The binder covers a patch of the target, UniProt B1L550, made up of a helix face, a neighbouring strand and several loops. It meets this surface mainly with its own second strand and first helix.

Target sequence: MRLPEELLERARDIHSEAPSHRIKLDRVGSFGLKVPVEFKGFLLLAEADVWVSLPEGRRGVDLSRQVEAIYELSNPPKDPFSLCREAAISLLEKLNYADSSGVSIRFDAPLQDGESLKYYGVEISSIASDEIINKIRVEILGMTACPCTAELIRAYKSSEIAATHTQRSLGILEVSTKAEHPDPDKLASIIERAMSSPLRTYTKRPDEGGLVIRSLSNARLAEDVVREMIHLFLEEFGHLPEDTHILAAVRSMESVHMHDIYAERSFSLDEIRKEISSH

Starting binder: GEIRVTVEIEKDGRRMRFLYVFTSPEKLEKILKEIERIIRLFGADRIRITVEASSEEEAERLADEFRELAERLGYDEIEVTREGNRFTVEAERE

Predicted complex (target, then binder):
């Protein structure tokens, strides 16, 4: 049943009224929206959050306009990065009482893995006000091999035994910048190259053996994985604005422990360059 | 080299600035299309696009492309100024 549109003339516009308590709100939005996106020729189901700021003098947000802003731009499906930035700007245009808007989009990105695919986590956001701040977080699993145990076993049985524990480790790169979002595949590659070995969707025994040998030959402390991620990031993305902020982290699910190991460093490009150049 | 594009847009006193930094020339077409869409979505009555190209020759070529972008957007007054590797396109409509 559709109600007559003539009722709009008689009903109060609740959203545009002043609230009883004049308190501004930072984020008022619609969260958990399902949106289609196109990424590298794949049609993916993504999850999106959209929001705006609400001034102290306005009672409510036109929530249907928020949903409209992103859904209009998502049909036909398009690149999630363009969708994210464009939707943030569209929110400010459609909801002109807001000082800022935000959009986040989450999806699993496909990555070629031999003749198969594997996936890694991507979350992007754009926050628009008098400028746009773009953020991307990439998470991908890799293999790490403990160098401490490897050295102990070498010492026990000189060249007779080459062994150490290996485990899955989650690598994280998060970038916040005024420039466009960095390419997620390049971020994922940086993380994988910093690990002892990448993980595969499947392997046959000869390939599995090679993977393990590679990881043993490239054993790294979690701390050194983070340092290598930073080094590789600077090689690839050192051109970004100097106030670009990065978080590099590893959470290692240590196979010989009941708990995980975590290492993290956050920095701006300006900060890290000064730190490196002082040595 | 590196190409840096700063876009400043304004509608009814609201201003917004956004930035692209890239080295790959194949990205240019996608970036131009996105800039055009953002300007249309915002409904800007005034824009200023500043580009720092990697060479003077590239700046000359890109200046033509960004002028055409402003023309496609239907701006009445378009001014392009260029100095070396850098140019600015300013446009407004009533």
């Amino acid at each position: 049943m559709r109600l007559p549109e003539e009722l709009l003339e008689r009903a109060r516009d609740i959203h545009s009224e002043a609230p009883s308590h004049r308190i501004k709100l930072d984020r008022v939005g619609s969260f958990g929206l399902k949106v289609p996106v196109e990424f590298k020729g794949f049609l993916l189901l993504a999850e999106a959050d959209v929001w705006v700021s609400l001034p102290e003098g306005r009672r409510g947000v036109d929530l249907s306009r928020q949903v409209e802003a992103i859904y209009e731009l998502s049909n036909p499906p398009k690149d999630p990065f363009s969708l994210c930035r464009e939707a943030a700007i569209s929110l400010l245009e459609k909801l002109n009482y807001a000082d800022s808007s935000g959009v986040s989009i989450r999806f699993d990105a496909p990555l070629q893995d031999g003749e198969s695919l594997k996936y890694y986590g991507v979350e992007i956001s754009s926050i628009a006000s008098d400028e746009i701040i773009n953020k991307i977080r990439v998470e991908i699993l890799g293999m790490t091999a403990c160098p401490c145990t490897a050295e102990l076993i070498r010492a026990y049985k000189s060249s007779e035994i080459a062994a150490t524990h290996t485990q899955r480790s989650l690598g994280i790169l998060e970038v916040s910048t005024k420039a466009e979002h960095p390419d997620p595949d390049k971020l994922a590659s940086i993380i994988e190259r910093a690990m002892s070995s990448p993980l595969r969707t499947y392997t046959k025994r000869p390939d599995e053996g090679g993977l393990v040998i590679r990881s043993l030959s490239n054993a790294r402390l979690a701390e050194d994985v983070v340092r290598e991620m930073i080094h590789l990031f600077l090689e690839e993305f050192g051109h970004l604005p100097e106030d670009t902020h990065i978080l590099a982290a590893v959470r290692s699910m240590e196979s010989v422990h009941m708990h995980d190991i975590y290492a993290e460093r956050s920095f701006s490009l300006d900060e890290i360059r000064k730190e490196i150049s002082s040595h | 080299g590196e190409i840096r594009v700063t876009v400043e847009i304004e509608k009814d006193g609201r201003r917004m600035r956004f930035l692209y930094v890239f080295t790959s020339p194949e990205k240019l077409e996608k970036i131009l299309k996105e800039i055009e869409r953002i300007i249309r979505l915002f409904g800007a009555d005034r824009i200023r696009i500043t580009v720092e190209a990697s060479s003077e020759e590239e700046a000359e070529r890109l200046a033509d492309e960004f002028r055409e972008l402003a023309e496609r957007l239907g701006y009445d007054e378009i001014e392009v100024t260029r100095e070396g590797n850098r140019f600015t396109v300013e446009a407004e409509r009533e």

None of these binders has been made or tested, so structures and outcomes alike are predictions. Each trial edits the running best, initially the starting binder.

## Trial 1: Positions 11 and 20

What does K11Y+Y20R do to binding? It is predicted to impair it severely. Beforehand, binder K11 forms a salt bridge with target E93, and binder Y20 rests against target E180. The edited binder cannot be placed reliably, so either loss could matter. Neither edit is kept.

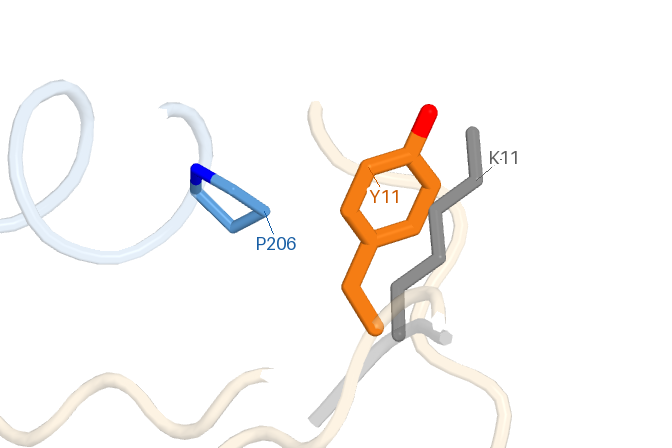
K11Y near target P206, with the old binder overlaid on the new pose, the old side chain gray, the new one orange and target residues blue. Only one of the repeated predictions is pictured each time, with dashes for its possible hydrogen bonds; the text counts only contacts that most of the models share.

## Trial 2: Positions 16 and 30

Consider M16I+K30Q: does it raise, lower or preserve binding? It raises predicted binding greatly. On the second strand, I16 keeps methionine's contact with target I89 but loses I132. On the helix, Q30 grazes target D79 and S82, where lysine had no steady partner. Binder R14 also gains contact with target L92, and binder I38 with target E86.

Branched isoleucine suits strands and may steady this one, though the trial does not separate the edits. Both enter the running best.

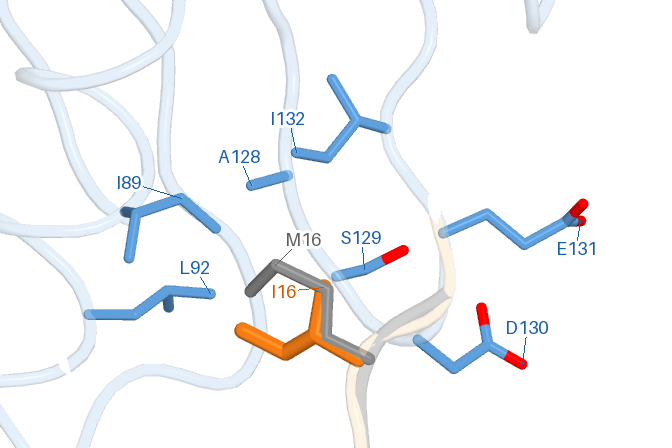
M16I among target I89, L92 and I132.

## Trial 3: Positions 30 and 37

Suppose Q30K+R37Y were present: would this be a poorer binder? Yes, a far poorer one in the prediction. Tyrosine removes the salt bridge from helix residue R37 to target E86, plausibly a greater loss than Q30's faint contacts. No dependable pose emerges to confirm this, and both edits are dropped.

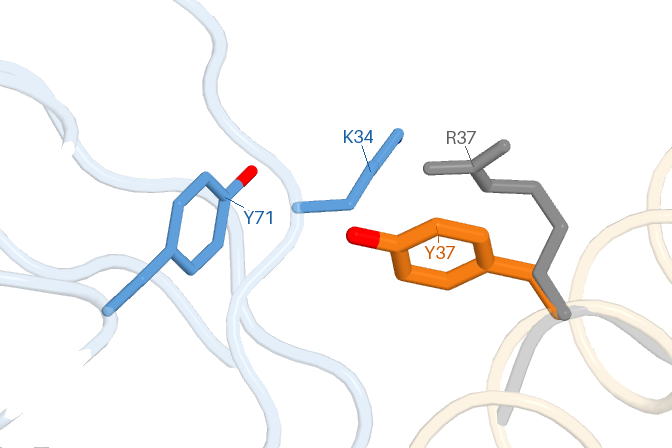
R37Y near target K34 and Y71, with the old binder overlaid on the new pose.

## Trial 4: Positions 21 and 30

Is V21I+Q30K deleterious to binding? No, it is predicted to be neutral. Strand residue I21 retains valine's contacts with target A179, E180 and H239 and adds P241, while binder K30 pairs with target D79. The extra contacts bring no clear benefit, so the running best stands.

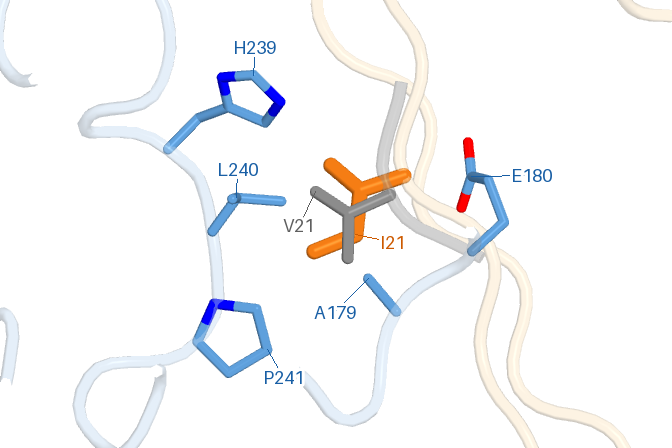
V21I beside target A179, E180, H239 and P241.

## Trial 5: Positions 15 and 16

Can I order R15N+I16Q without worrying about losing binding? No, binding is expected to drop sharply. Binder R15 only brushes target S129 and D130, whereas I16 sits against the target's hydrophobic I89. Polar glutamine probably suits that spot poorly, but the new pose is too uncertain to tell. The pair is discarded.

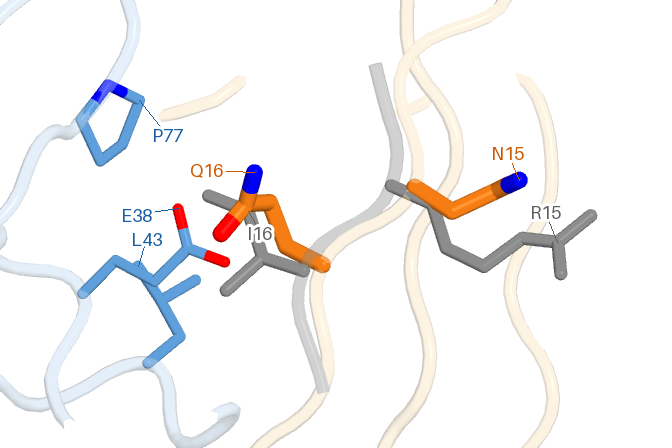
R15N+I16Q near target E38, L43 and P77, with the old binder overlaid on the new pose.

## Trial 6: Positions 2 and 30

How does E2Q+Q30K affect binding? It leaves modelled binding about unchanged. Binder loop position 2 skims target H239 whether charged or neutral, and K30 finds no lasting partner this time. Both positions look peripheral, and neither edit is adopted.

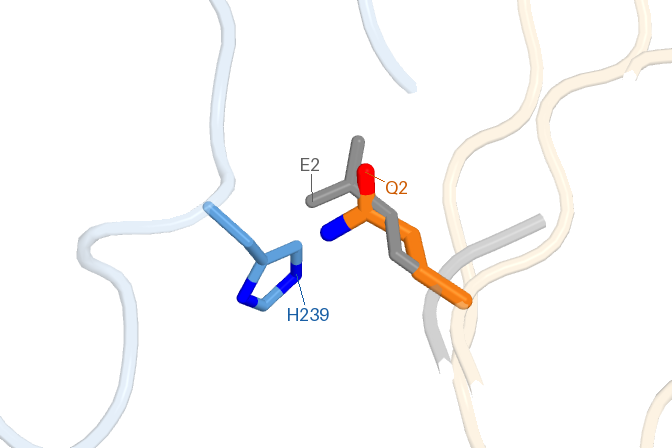
E2Q beside target H239.

## Trial 7: Positions 17 and 21

Does R17I+V21N raise, lower or preserve binding? It lowers predicted binding. Binder position 17 keeps its hydrogen bonds to target D130 and I132, which run backbone to backbone, and now touches E131. Binder N21 trades valine's packing against target H239 for hydrogen bonds, which may not repay the cost of shedding water. Binder R14 also loses its bond to target N96. The running best is unchanged.

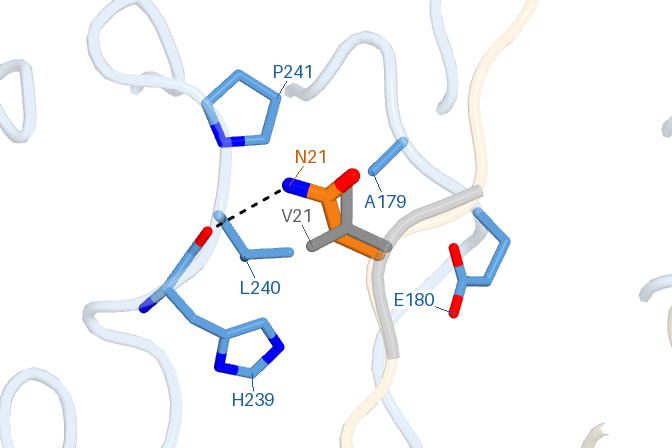
V21N beside target A179, E180 and H239.

## Trial 8: Positions 22 and 30

With F22V+Q30K in place, would binding be poorer? No, it is computed to be slightly better. Strand residue F22 hardly reaches target E180, and neither new side chain holds a steady contact. The gain may be indirect, since binder I16 now meets target E131 and binder T23 meets target H239. Both edits carry forward.

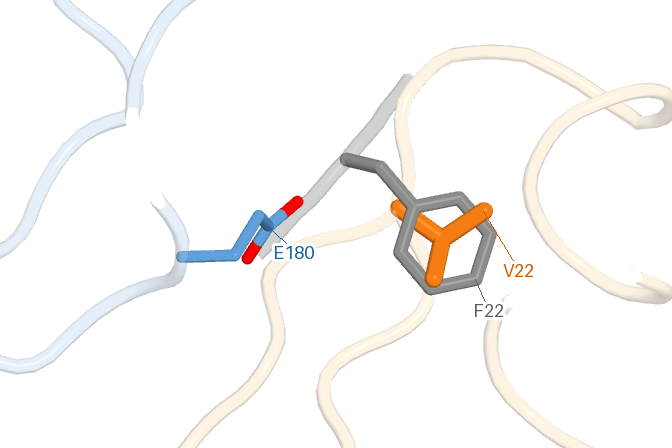
F22V near target E180.

## Trial 9: Positions 22 and 25

Is V22F+P25R harmful to binding? No, the prediction is neutral. The restored phenylalanine brushes target E180, while R25, on the binder's helix, has no steady partner. A salt bridge appears between binder K30 and target D79, but binder I16 and T23 lose some packing. The edits are set aside.

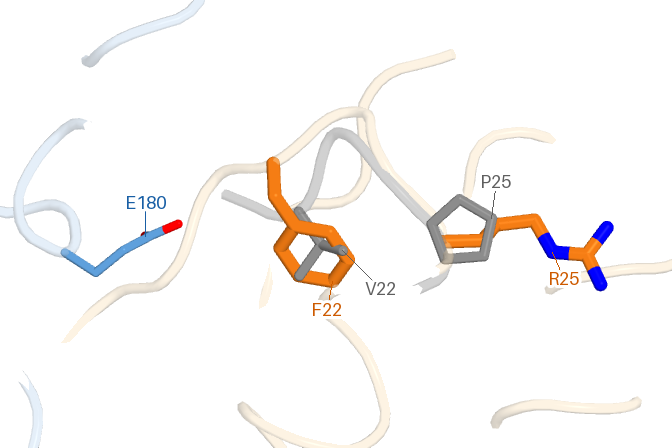
V22F+P25R with target E180.

## Trial 10: Positions 22 and 41

Can I order V22F+L41M without sacrificing binding? Yes, predicted binding holds steady. Helix residue L41 lies against target L73 and E86, and the longer methionine also reaches I89 and S90. Binder F22 again grazes target E180. Binder I16 loses target I89, so packing may be merely redistributed. The running best stays.

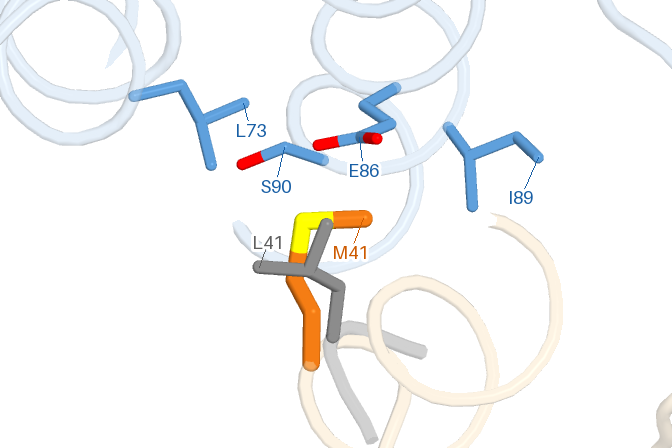
L41M against target L73, E86, I89 and S90.

## Trial 11: Positions 22 and 45

What does V22F+D45T do to binding? It leaves computed binding much the same. Position 45, on the binder's third strand, makes no steady target contact as either residue, and F22 only skims target E180. Neither edit is retained here.

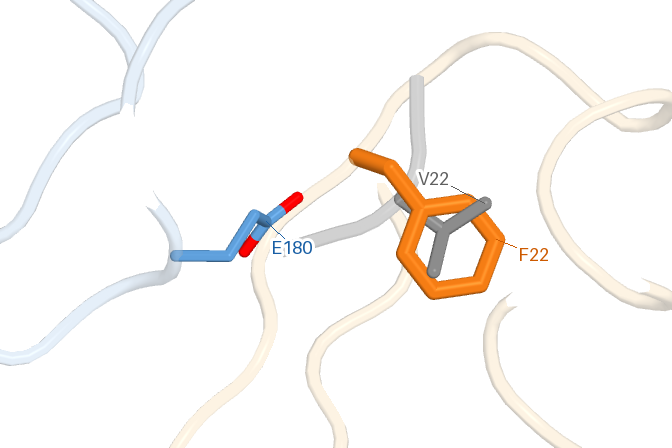
V22F near target E180.

## Trial 12: Positions 19, 22, 42 and 45

Consider L19M+V22I+F42W+D45T: does binding rise, fall or hold? It is predicted to rise. On the binder's helix, tryptophan's larger ring extends F42's contact with target I89 to L92 and E93. On the strand, flexible M19 keeps target K178 and exchanges A179 for P241. Binder I22 and T45 have no steady target contacts.

Broader packing at 19 and 42 is a plausible cause, although no edit is isolated. All four join the running best.

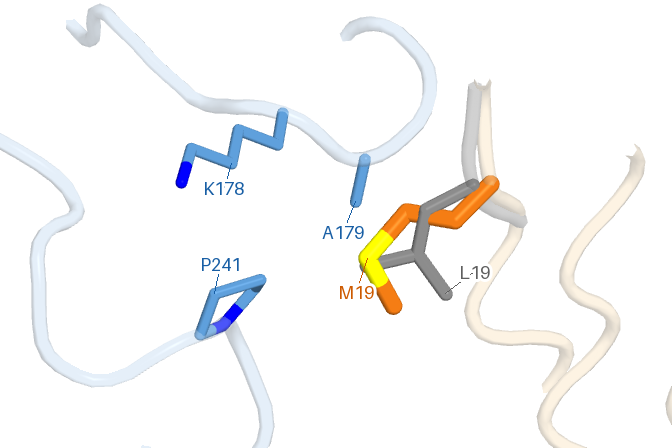
L19M among target K178, A179 and P241.

## Trial 13: Positions 16 and 21

Suppose the binder carried I16R+V21Y: would it be poorer? Yes, it is predicted to be much poorer. Binder R16 gives up isoleucine's packing against target I89, E131 and I132, instead touching L92 and bonding to the S129 backbone. Binder Y21 adds contacts with target A179 and P241. Charge at a hydrophobic spot may be the problem, though tyrosine's bulk could contribute. Both edits are dropped.

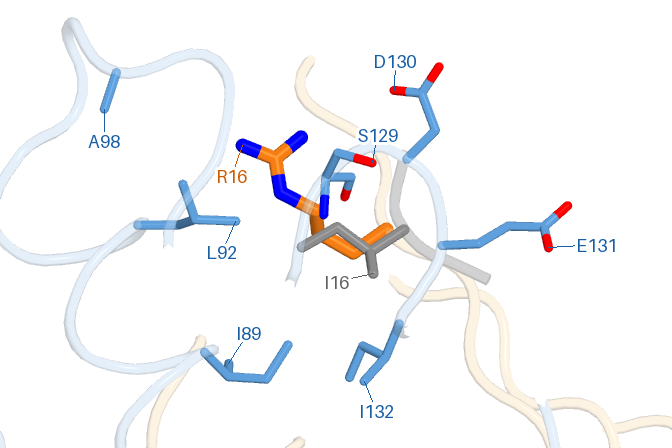
I16R among target I89, L92, S129 and I132.

## Trial 14: Positions 14 and 37

Is R14I+R37Y deleterious to binding? Yes, strongly so in the prediction. Binder R14 leans on target L92 and hydrogen-bonds to the backbone of N96, A98 and D99, and isoleucine keeps none of this. Binder Y37 touches target L73 and E86 but cannot replace arginine's salt bridge. Either loss could explain the decline, and neither edit is kept.

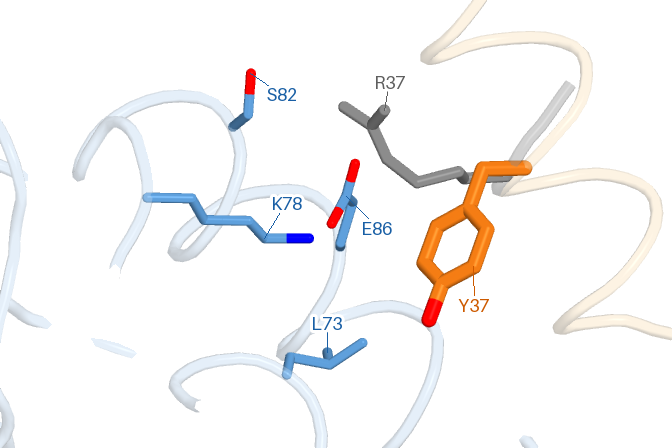
R37Y among target L73, K78, S82 and E86.

## What this target wants

The best design overall comes from trial 12. It differs from the start by M16I+L19M+F22I+F42W+D45T and is predicted to bind far better.

Final binder: GEIRVTVEIEKDGRRIRFMYVITSPEKLEKILKEIERIIRLWGATRIRITVEASSEEEAERLADEFRELAERLGYDEIEVTREGNRFTVEAERE

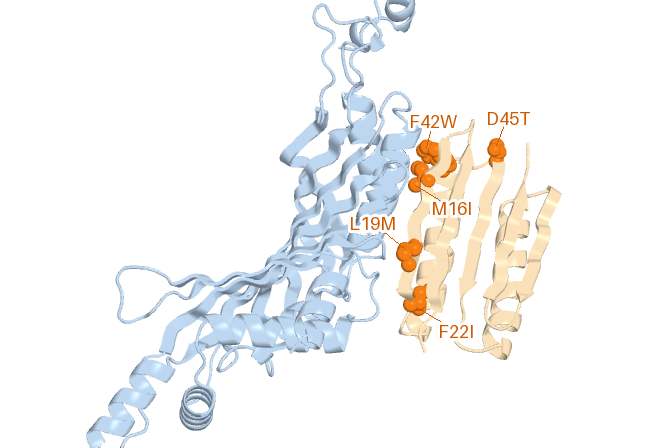
The final complex, with the target pale blue, the binder pale orange and side chains that differ from the start as orange spheres.

The predictions favor hydrophobic cover over target I89, L92 and I132, supplied by binder I16, F18, I38 and W42. Beside it, the backbone of binder position 17 pairs with target D130 and I132. Moderately sized nonpolar side chains suit the binder's flanking positions: methionine at 19, valine or isoleucine at 21, and leucine or methionine at 41.

Around that patch, the favored designs keep their polar anchors. Binder K11, E34 and R37 pair with target E93, R85 and E86 respectively, and binder R14 grips the backbone of a target loop. Binder positions 2, 22, 25, 30 and 45 appear more tolerant.

The predictions argue against polar or charged residues at 16, asparagine or tyrosine at 21, arginine at 20, and removing the charge at 11, 14 or 37, though each warning rests on edits tried in pairs.